Changing a nanobody against a bacterial DUF1905 domain-containing protein

The starting design is a nanobody (VHH) that sits with all three CDR loops against a bacterial DUF1905 domain-containing protein. The structures and effects on binding described here come from a prediction model, so take them as plausible estimates rather than measurements.

Target sequence: MKPKTYTFKAKLWIYPGNTAWHFVTINKVLAKKINDDRMEPRGGWGSIPMTVSVGDTVWDTSIFWSKDGTFLLPIKNEVRKKEGIYADDTVHVTLATRHR

Starting nanobody: QVQLVESGGGVVQTGDSLMLSCTVSGHTSSIAAVGWFRQTPRKQREFVAAINVILDSTIYGNSVKGRFTVSRDNAKNMVYLRMNSLKPEDTAVYFCAVLNEFTDREVRPELYNYWGQGTQVTVSS

Modelled complex:
Amino acid sequence: MKPKTYTFKAKLWIYPGNTAWHFVTINKVLAKKINDDRMEPRGGWGSIPMTVSVGDTVWDTSIFWSKDGTFLLPIKNEVRKKEGIYADDTVHVTLATRHR
Amino acid sequence: QVQLVESGGGVVQTGDSLMLSCTVSGHTSSIAAVGWFRQTPRKQREFVAAINVILDSTIYGNSVKGRFTVSRDNAKNMVYLRMNSLKPEDTAVYFCAVLNEFTDREVRPELYNYWGQGTQVTVSS
Repeated sequence: MKPKTYTFKAKLWIYPGNTAWHFVTINKVLAKKINDDRMEPRGGWGSIPMTVSVGDTVWDTSIFWSKDGTFLLPIKNEVRKKEGIYADDTVHVTLATRHR
Repeated sequence: QVQLVESGGGVVQTGDSLMLSCTVSGHTSSIAAVGWFRQTPRKQREFVAAINVILDSTIYGNSVKGRFTVSRDNAKNMVYLRMNSLKPEDTAVYFCAVLNEFTDREVRPELYNYWGQGTQVTVSS
């Protein structure tokens, strides 16, 4: 099956609390489209597997459904260091669906 | 950088309940999930359960679904495995382990970065 791709910009933010996890939020409109396009059930934790591209970095991860109708995409430290991106930066993201 | 200590193992009878604890310490700010695995003398570690530290979502192995519950106490950096309706087949060394990365492959032990030393659970007939 051919991968679906999605491109968007979003602000990088830090999850509050004692973690240092950074996320971008996939807004409700795009989240609905991703959900509507999907033919496979979500995986564990309400996840959809994705190949992600930011700048010159490509890696595999998942996007995670949230109860306000969005997806959260974790941006790991390795990627942030390589691309020189920090909290409150606008990040240009390409997602591609992948199989488990 | 991360230390894990399991506790709560022991010898119990078929049908009993037992709760295991995992204390997580050290550099905990990059933890994505905590998983429970078990190992018998047959050698491969079996996935038991995992919990995502952001969403508190949980996943269970098929052999324990409906009987085991994983939970977490954020304030104490502790993760629990409550095991109900124990069977002799549940006899194993139980390990907790940490994932430093969000993934849809949490059942794969080779992806876990840090491991505890394990605690023995023995279920008598």

Numbering is sequential along each chain and follows no antibody scheme. In CDR1, Ile31 makes a backbone hydrogen bond to target Trp21, and Ala32 rests against that residue. In CDR2, Ala50, Asn52, Ser57 and Ile59 gather around target Trp45, Ile54 meets target Tyr15 and Phe23, and Leu55 meets target Phe64. In CDR3, Phe102 lies among target Trp21, Phe23, Phe64 and Pro74, Glu106 leans on target Trp45, and Glu101 and Asp104 form salt bridges with target Lys76 and Arg100, respectively. Every change is in the binder, and each mutant is built on and compared with the current lead, initially this design.

The first mutant is Ile31Gln/Asn52Ile/Ser57Val, and predicted binding is reduced. It puts branched hydrophobic residues in place of small polar ones beside target Trp45, and an amide near target Trp21. The model cannot place this mutant reliably, so there are no new contacts to show which change is responsible.

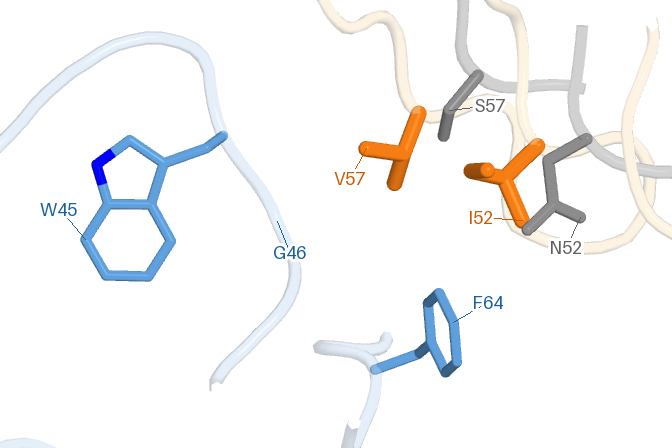
Ser57Val and Asn52Ile near target Trp45, Gly46 and Phe64, with old side chains in gray, new ones in orange and target residues in blue. Throughout, dashed lines are the polar contacts of just the one model drawn; the discussion ignores those that don't recur across predictions.

With Ile31Leu/Glu106Phe, computed binding goes up. Leu31 keeps the backbone hydrogen bond to target Trp21, while Phe106 covers target Gly44 as well as Trp45. An aromatic ring plausibly suits a tryptophan and an exposed stretch of glycine backbone better than a carboxylate does. Binder Ser30 and Asp56 also gain backbone hydrogen bonds to target Trp21 and Lys67, respectively. This mutant becomes the current lead.

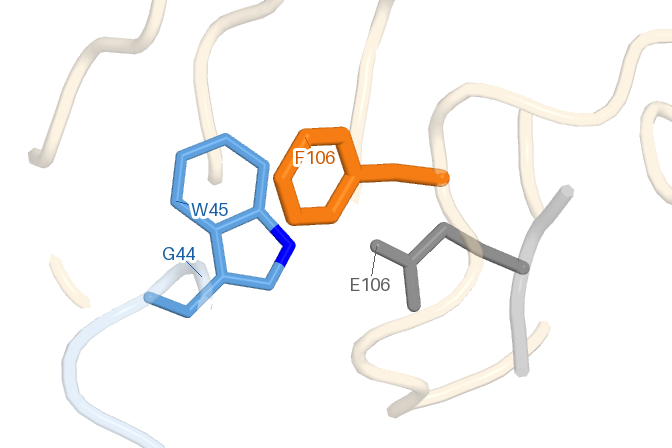
Glu106Phe beside target Gly44 and Trp45.

Ser29Thr/Ser57Gly/Asp104Glu is disfavored by the calculation. Where Asp104 lay against target Ser47, the longer Glu104 reaches target Pro49 and Arg100, with a hydrogen bond to Ser62 and a salt bridge to Arg98. However, Thr29 loses the backbone pairing with target Ala20, and Gly57 trades packing against target Trp45 for a backbone hydrogen bond. Binder Leu55 and Asp56 also let go of target Trp45 and Lys67. These losses may outweigh the new contacts.

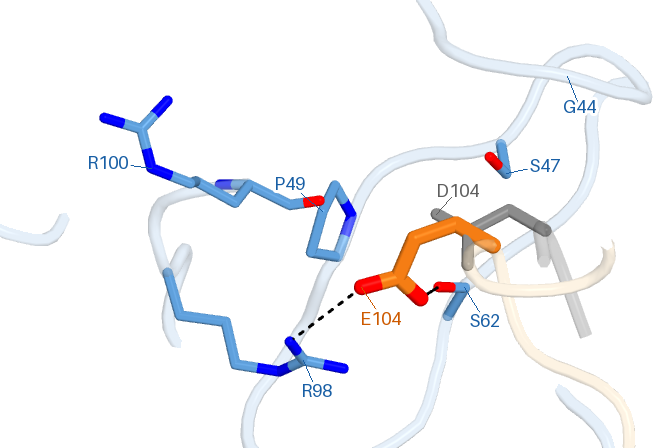
Asp104Glu among target Ser47, Pro49, Ser62, Arg98 and Arg100.

For Ser30Gly/Asn52Gly, predicted binding is greatly reduced. Gly30 keeps the bond to target Trp21 and adds a backbone pairing with Thr19, but Gly52 hardly reaches target Trp45. Despite some gains elsewhere, binder Ser29, Ile54 and Leu55 lose contacts with target Ala20, Trp21 and Trp45, respectively. Removing the Asn52 side chain may loosen the fit of CDR2.

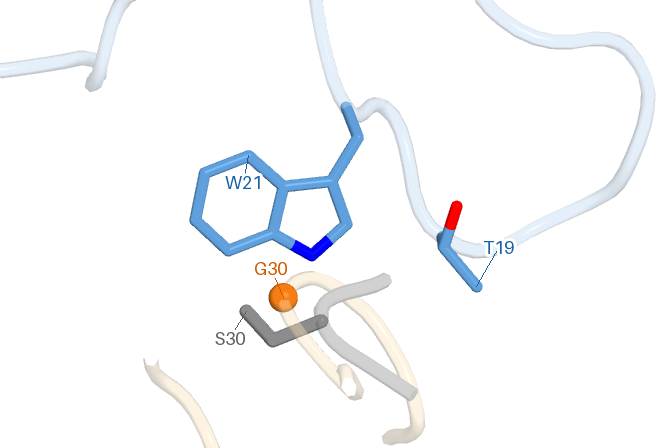
Ser30Gly next to target Thr19 and Trp21.

Asn52Phe/Asp104His sends computed binding far down. The original residues lay against target Trp45 and Ser47, and the mutant has no dependable bound arrangement. A phenyl ring may be too large for position 52, though the loss of the acid at 104 could also matter.

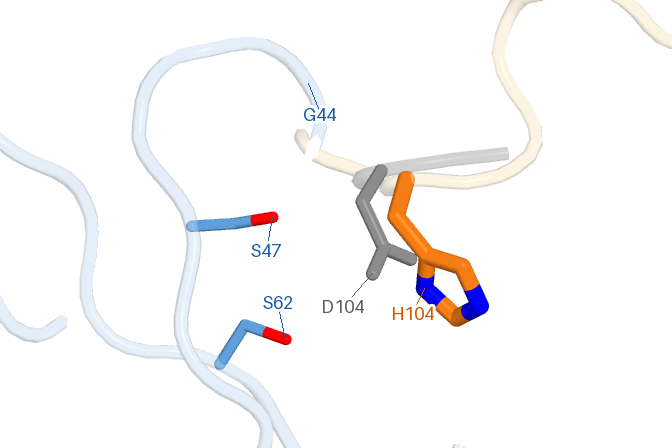
Asp104His laid onto the earlier design's pose, with target Gly44, Ser47 and Ser62.

Leu31Ile/Ser57Arg leaves predicted binding essentially unchanged. Either residue at 31 makes the backbone bond to target Trp21. Arg57 still lies against target Trp45 and adds hydrogen bonds to the backbone of Trp45 and Trp65, but binder Leu55 and Asp56 lose their contacts with target Trp45 and Lys67. Gains and losses appear to cancel, and the current lead stays.

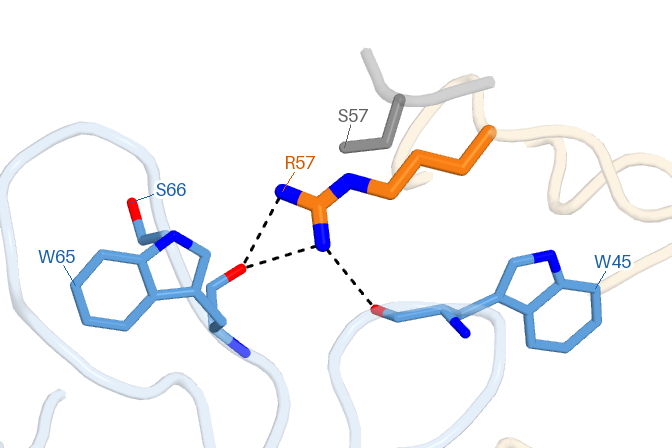
Ser57Arg with target Trp45, Trp65 and Ser66.

Ser29Leu/Ala33Ser/Ser57Asp is favored by the calculation. Leu29 keeps the backbone pairing with target Ala20 and now also packs against Thr19 and Ala20, as a larger nonpolar side chain can. Ser33 only grazes target Trp45, as the alanine did, and Asp57 retains the serine's contact with that ring. The leucine offers the most visible explanation, but it is not tested alone. All three changes carry forward.

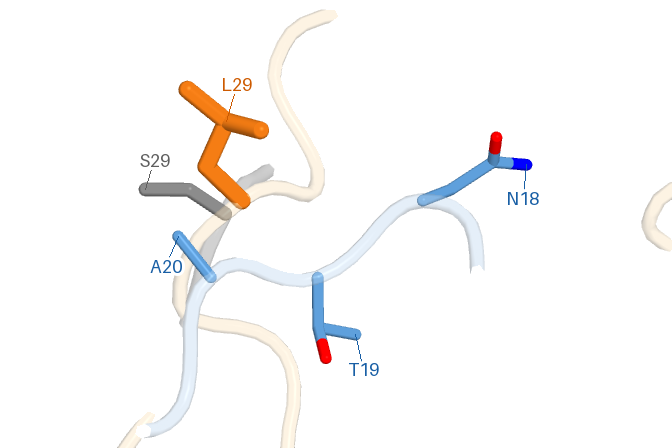
Ser29Leu along target Asn18, Thr19 and Ala20.

With Thr103Ile/Arg105Glu, predicted binding is improved. Thr103 made a backbone hydrogen bond to target Trp45, whereas Ile103 merely brushes target Trp45 and Phe64. Position 105 has no consistent contact before or after, and binder Asp104 loses a hydrogen bond to target Ser47. The contacts do not explain this gain. Both changes join the current lead.

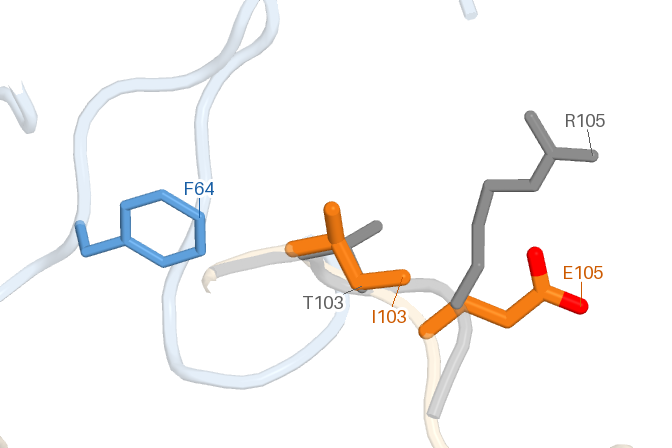
Thr103Ile and Arg105Glu shown with target Phe64.

Asn52Ile/Phe102Val is strongly disfavored by the calculation. No trustworthy complex emerges. Phe102 spanned target Trp21, Phe23, Phe64 and Pro74, a hydrophobic patch that valine is probably too small to cover. Asn52, beside target Trp45, changes too, so the blame cannot be divided.

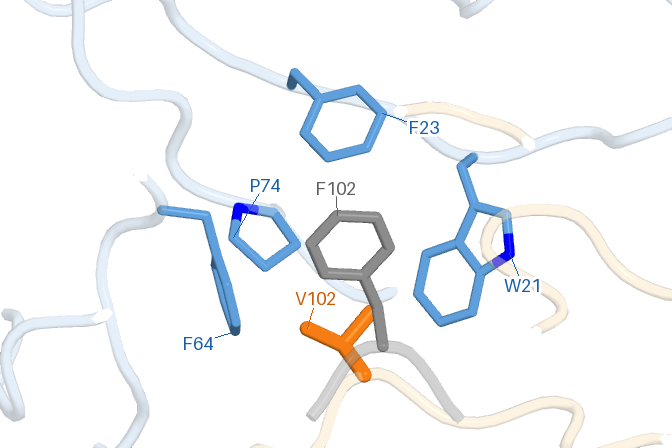
Phe102Val laid onto the earlier design's pose, among target Trp21, Phe23, Phe64 and Pro74.

Ser30Tyr/Leu31His brings computed binding down. Tyr30 keeps the backbone bond to target Trp21, adds packing against it and pairs with the backbone of Thr19. Meanwhile His31 loses the bond that Leu31 made to target Trp21, and binder Leu29 and Ile54 come away from target Ala20 and Thr19, respectively. Fitting adjacent rings into CDR1 may displace their neighbors.

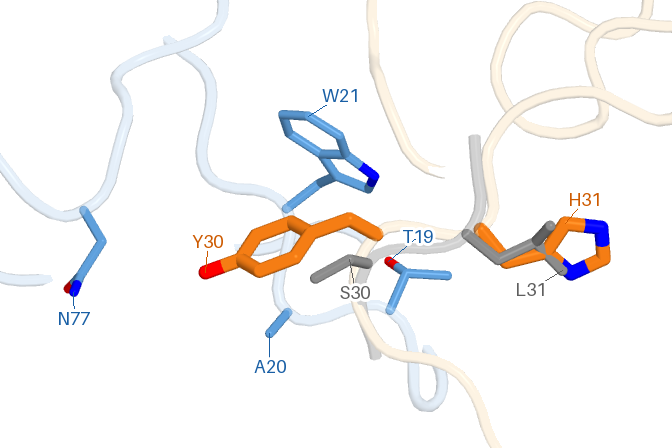
Ser30Tyr and Leu31His near target Thr19, Ala20, Trp21 and Asn77.

After Asp56Gly/Ile59Val, predicted binding is about the same. The shorter Val59 still reaches target Trp45, while Gly56 gives up the backbone bond to target Lys67. Binder Val53 and Leu55 also lose contacts with target Tyr15 and Trp45, at little apparent net cost. Neither change is kept.

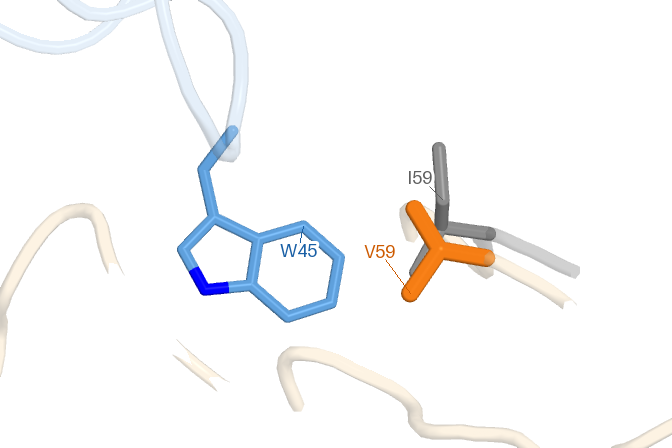
Ile59Val beside target Trp45.

With Ser30His/Asn100Arg/Phe102Pro, computed binding drops sharply. In the current lead, Ser30 bonds to target Trp21, Asn100 skims it and Phe102 occupies the hydrophobic patch. The model finds no convincing placement for the mutant. Proline both removes the aromatic ring and constrains the CDR3 backbone, which makes it a reasonable suspect among the three.

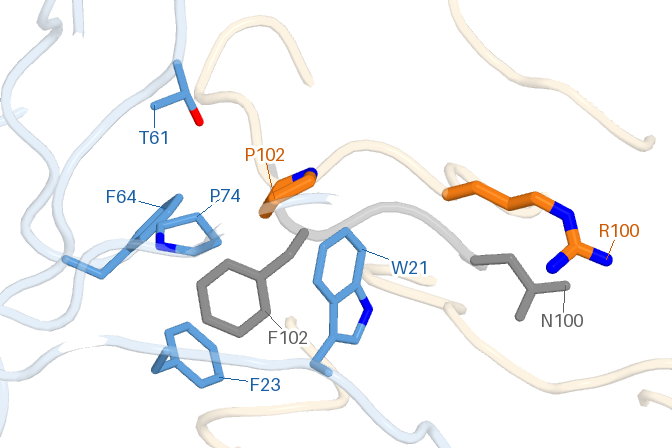
Phe102Pro and Asn100Arg with target Trp21, Phe23, Thr61, Phe64 and Pro74.

Leu29Gln/Asp56Trp reduces predicted binding by a large margin. Gln29 holds the backbone pairing with target Ala20 but loses the leucine's packing, and Trp56 makes no lasting contact where Asp56 bonded to target Lys67. Binder Leu55 also leaves target Trp45. Since Asp56Gly/Ile59Val lost the same CDR2 contacts at little cost, the tryptophan's bulk or the polar residue at 29 is a likelier cause.

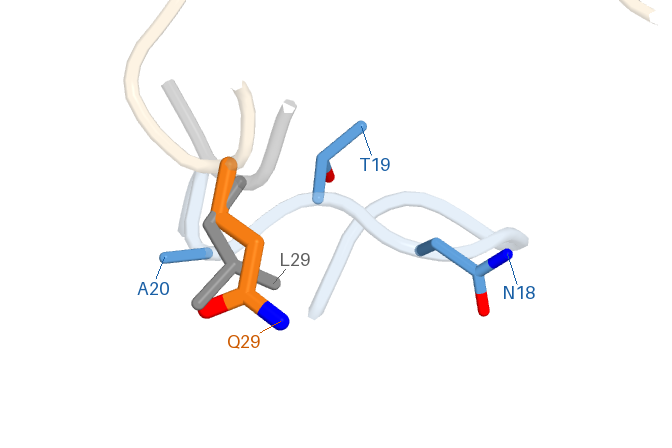
Leu29Gln along target Asn18, Thr19 and Ala20.

Next is Ile54Thr/Phe102Ser, which the calculation heavily disfavors. Ile54 touched target Tyr15, Thr19, Trp21 and Phe23, sharing the last two with binder Phe102. Small hydroxyl side chains at both positions would strip much of the nonpolar cover from these rings, although the modelled complex is too uncertain to confirm it.

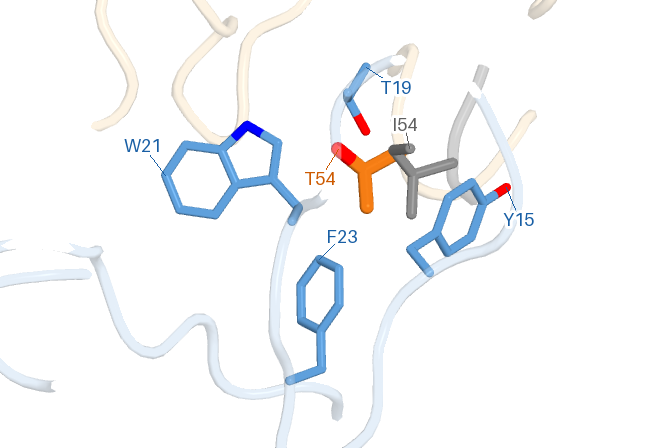
Ile54Thr among target Tyr15, Thr19, Trp21 and Phe23.

For Ser30Gly/Asn52Val, computed binding goes down steeply. The model does not settle on a binding mode, so the fate of the old contacts with target Trp21 and Trp45 is unknown. Valine is close to asparagine in size, which suggests that position 52 may depend on the amide's shape or polarity.

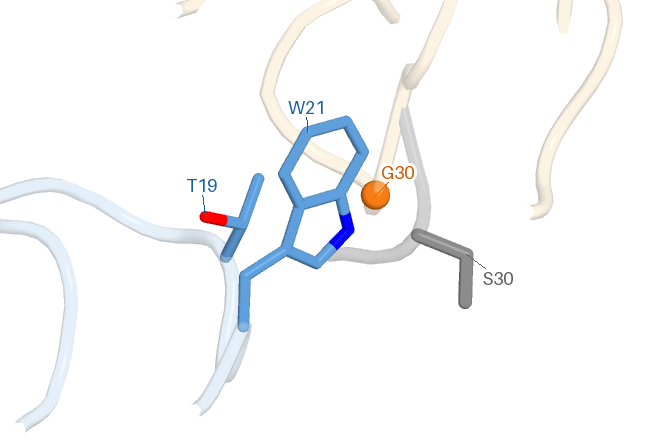
Ser30Gly shown with target Thr19 and Trp21.

Ser30Arg/Ser33Ala/Phe102His greatly reduces predicted binding. Ser30 bonded to target Trp21 and Ser33 lightly touched Trp45, but there is no reliable new structure to compare. Histidine keeps a ring at 102, yet it is smaller and more polar than phenylalanine and may suit the hydrophobic patch poorly. The other changes could contribute.

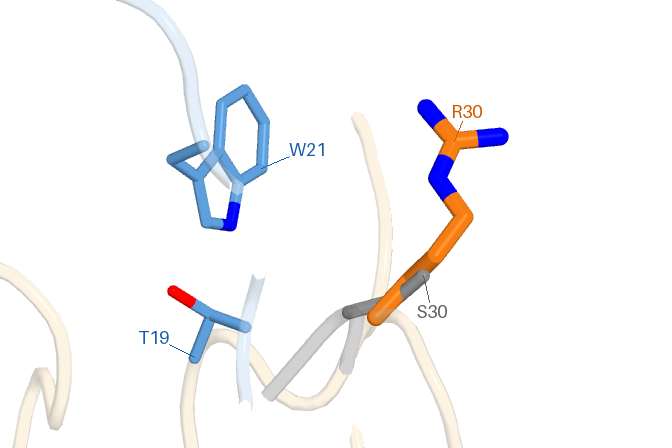
Ser30Arg next to target Thr19 and Trp21.

With Ser30Gly/Val107Asp, computed binding goes up. Gly30 keeps the backbone bond to target Trp21, and both it and Leu31 gain backbone bonds to target Asn18. Binder Leu29 exchanges its backbone pairing with target Ala20 for packing against Asn18 and Thr19. Glycine's flexibility may let CDR1 resettle, though Asp107 could help indirectly even if, like the valine, it makes no regular contact. This becomes the current lead, and it points to the Asn52 replacements as the likely problem in the earlier Ser30Gly mutants.

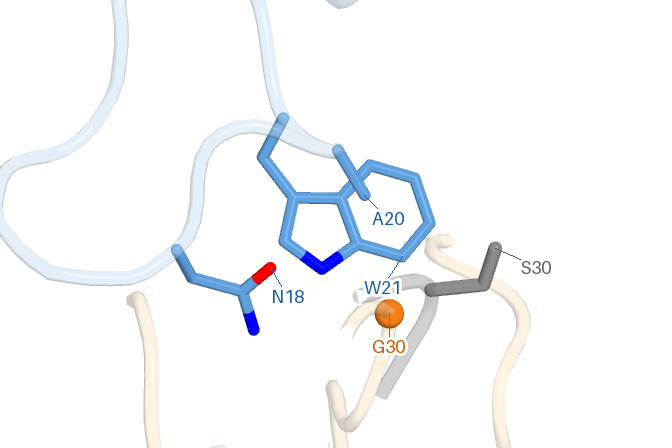
Ser30Gly with target Asn18, Ala20 and Trp21.

Val53Tyr/Ile54Ala improves predicted binding. Tyr53 keeps the backbone bond to target Tyr15 and adds packing against that aromatic residue. Ala54 no longer reaches target Trp21 but still meets Tyr15 and Phe23, and its small size may make room for the tyrosine. Binder framework Arg72 gains a hydrogen bond to target Tyr15, and Gly30 pairs with the backbone of target Thr19, while binder Leu29 loses its packing. Both changes are kept.

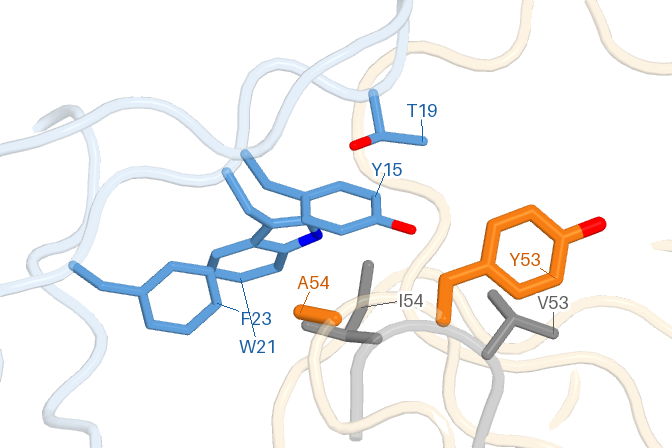
Val53Tyr and Ile54Ala among target Tyr15, Thr19, Trp21 and Phe23.

Leu31Tyr/Asn52Ile is disfavored by a wide margin in the calculation. Leu31 bonded to target Trp21 and Asn52 lay against target Trp45, and the mutant cannot be positioned with confidence. This agrees with the other Asn52 replacements, although a ring at 31 may add trouble of its own.

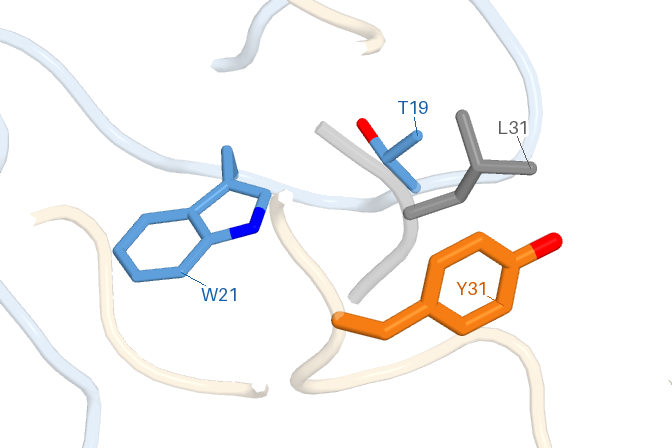
Leu31Tyr beside target Thr19 and Trp21.

The best design overall is the one that took up Val53Tyr/Ile54Ala. Relative to the start it carries Ser29Leu/Ser30Gly/Ile31Leu/Ala33Ser in CDR1, Val53Tyr/Ile54Ala/Ser57Asp in CDR2 and Thr103Ile/Arg105Glu/Glu106Phe/Val107Asp in CDR3. Its predicted binding is greatly improved, and its interface is modelled with confidence.

Final nanobody: QVQLVESGGGVVQTGDSLMLSCTVSGHTLGLASVGWFRQTPRKQREFVAAINYALDDTIYGNSVKGRFTVSRDNAKNMVYLRMNSLKPEDTAVYFCAVLNEFIDEFDRPELYNYWGQGTQVTVSS

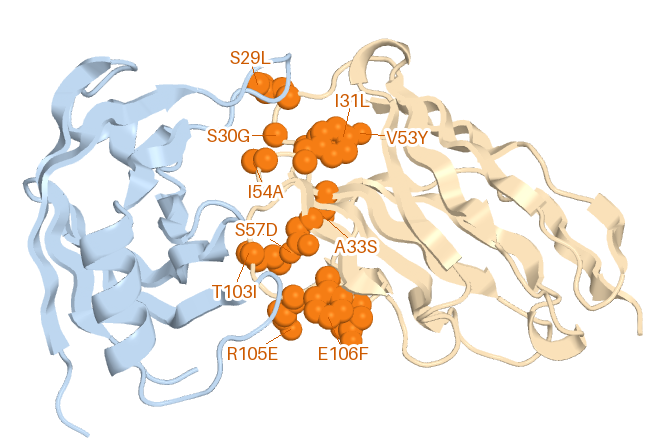
The whole final complex, with the target in pale blue, the binder in pale orange and side chains that differ from the start as orange spheres.

Against this target, the predictions favor covering the exposed aromatic residues, with the caveat that every change was tested alongside others. Binder Phe102 supplies a large nonpolar ring for target Trp21, Phe23, Phe64 and Pro74. Target Trp45 is enclosed by binder Ala50, Asn52, Leu55, Asp57, Ile59 and Phe106, with some apparent latitude at 57 and 59. Near target Tyr15, an aromatic residue at binder position 53 paired with a small one at 54 is favored.

Around that core, the favored design uses backbone hydrogen bonds from a flexible Gly30 and an aliphatic Leu31 to the target's Thr19 to Trp21 loop. It also keeps a short acid, Asp104, opposite target Arg100, and brings framework Arg72 to target Tyr15.

The predictions argue most clearly against replacing binder Asn52 or Phe102: every mutant with Gly, Val, Ile or Phe at 52, or Val, Pro, Ser or His at 102, is disfavored. On thinner evidence, they also discourage bulky residues at 30, rings at 31 and tryptophan at 56. A new hydrogen bond or salt bridge may bring no computed gain when neighboring contacts are lost, so check the whole interface after each change.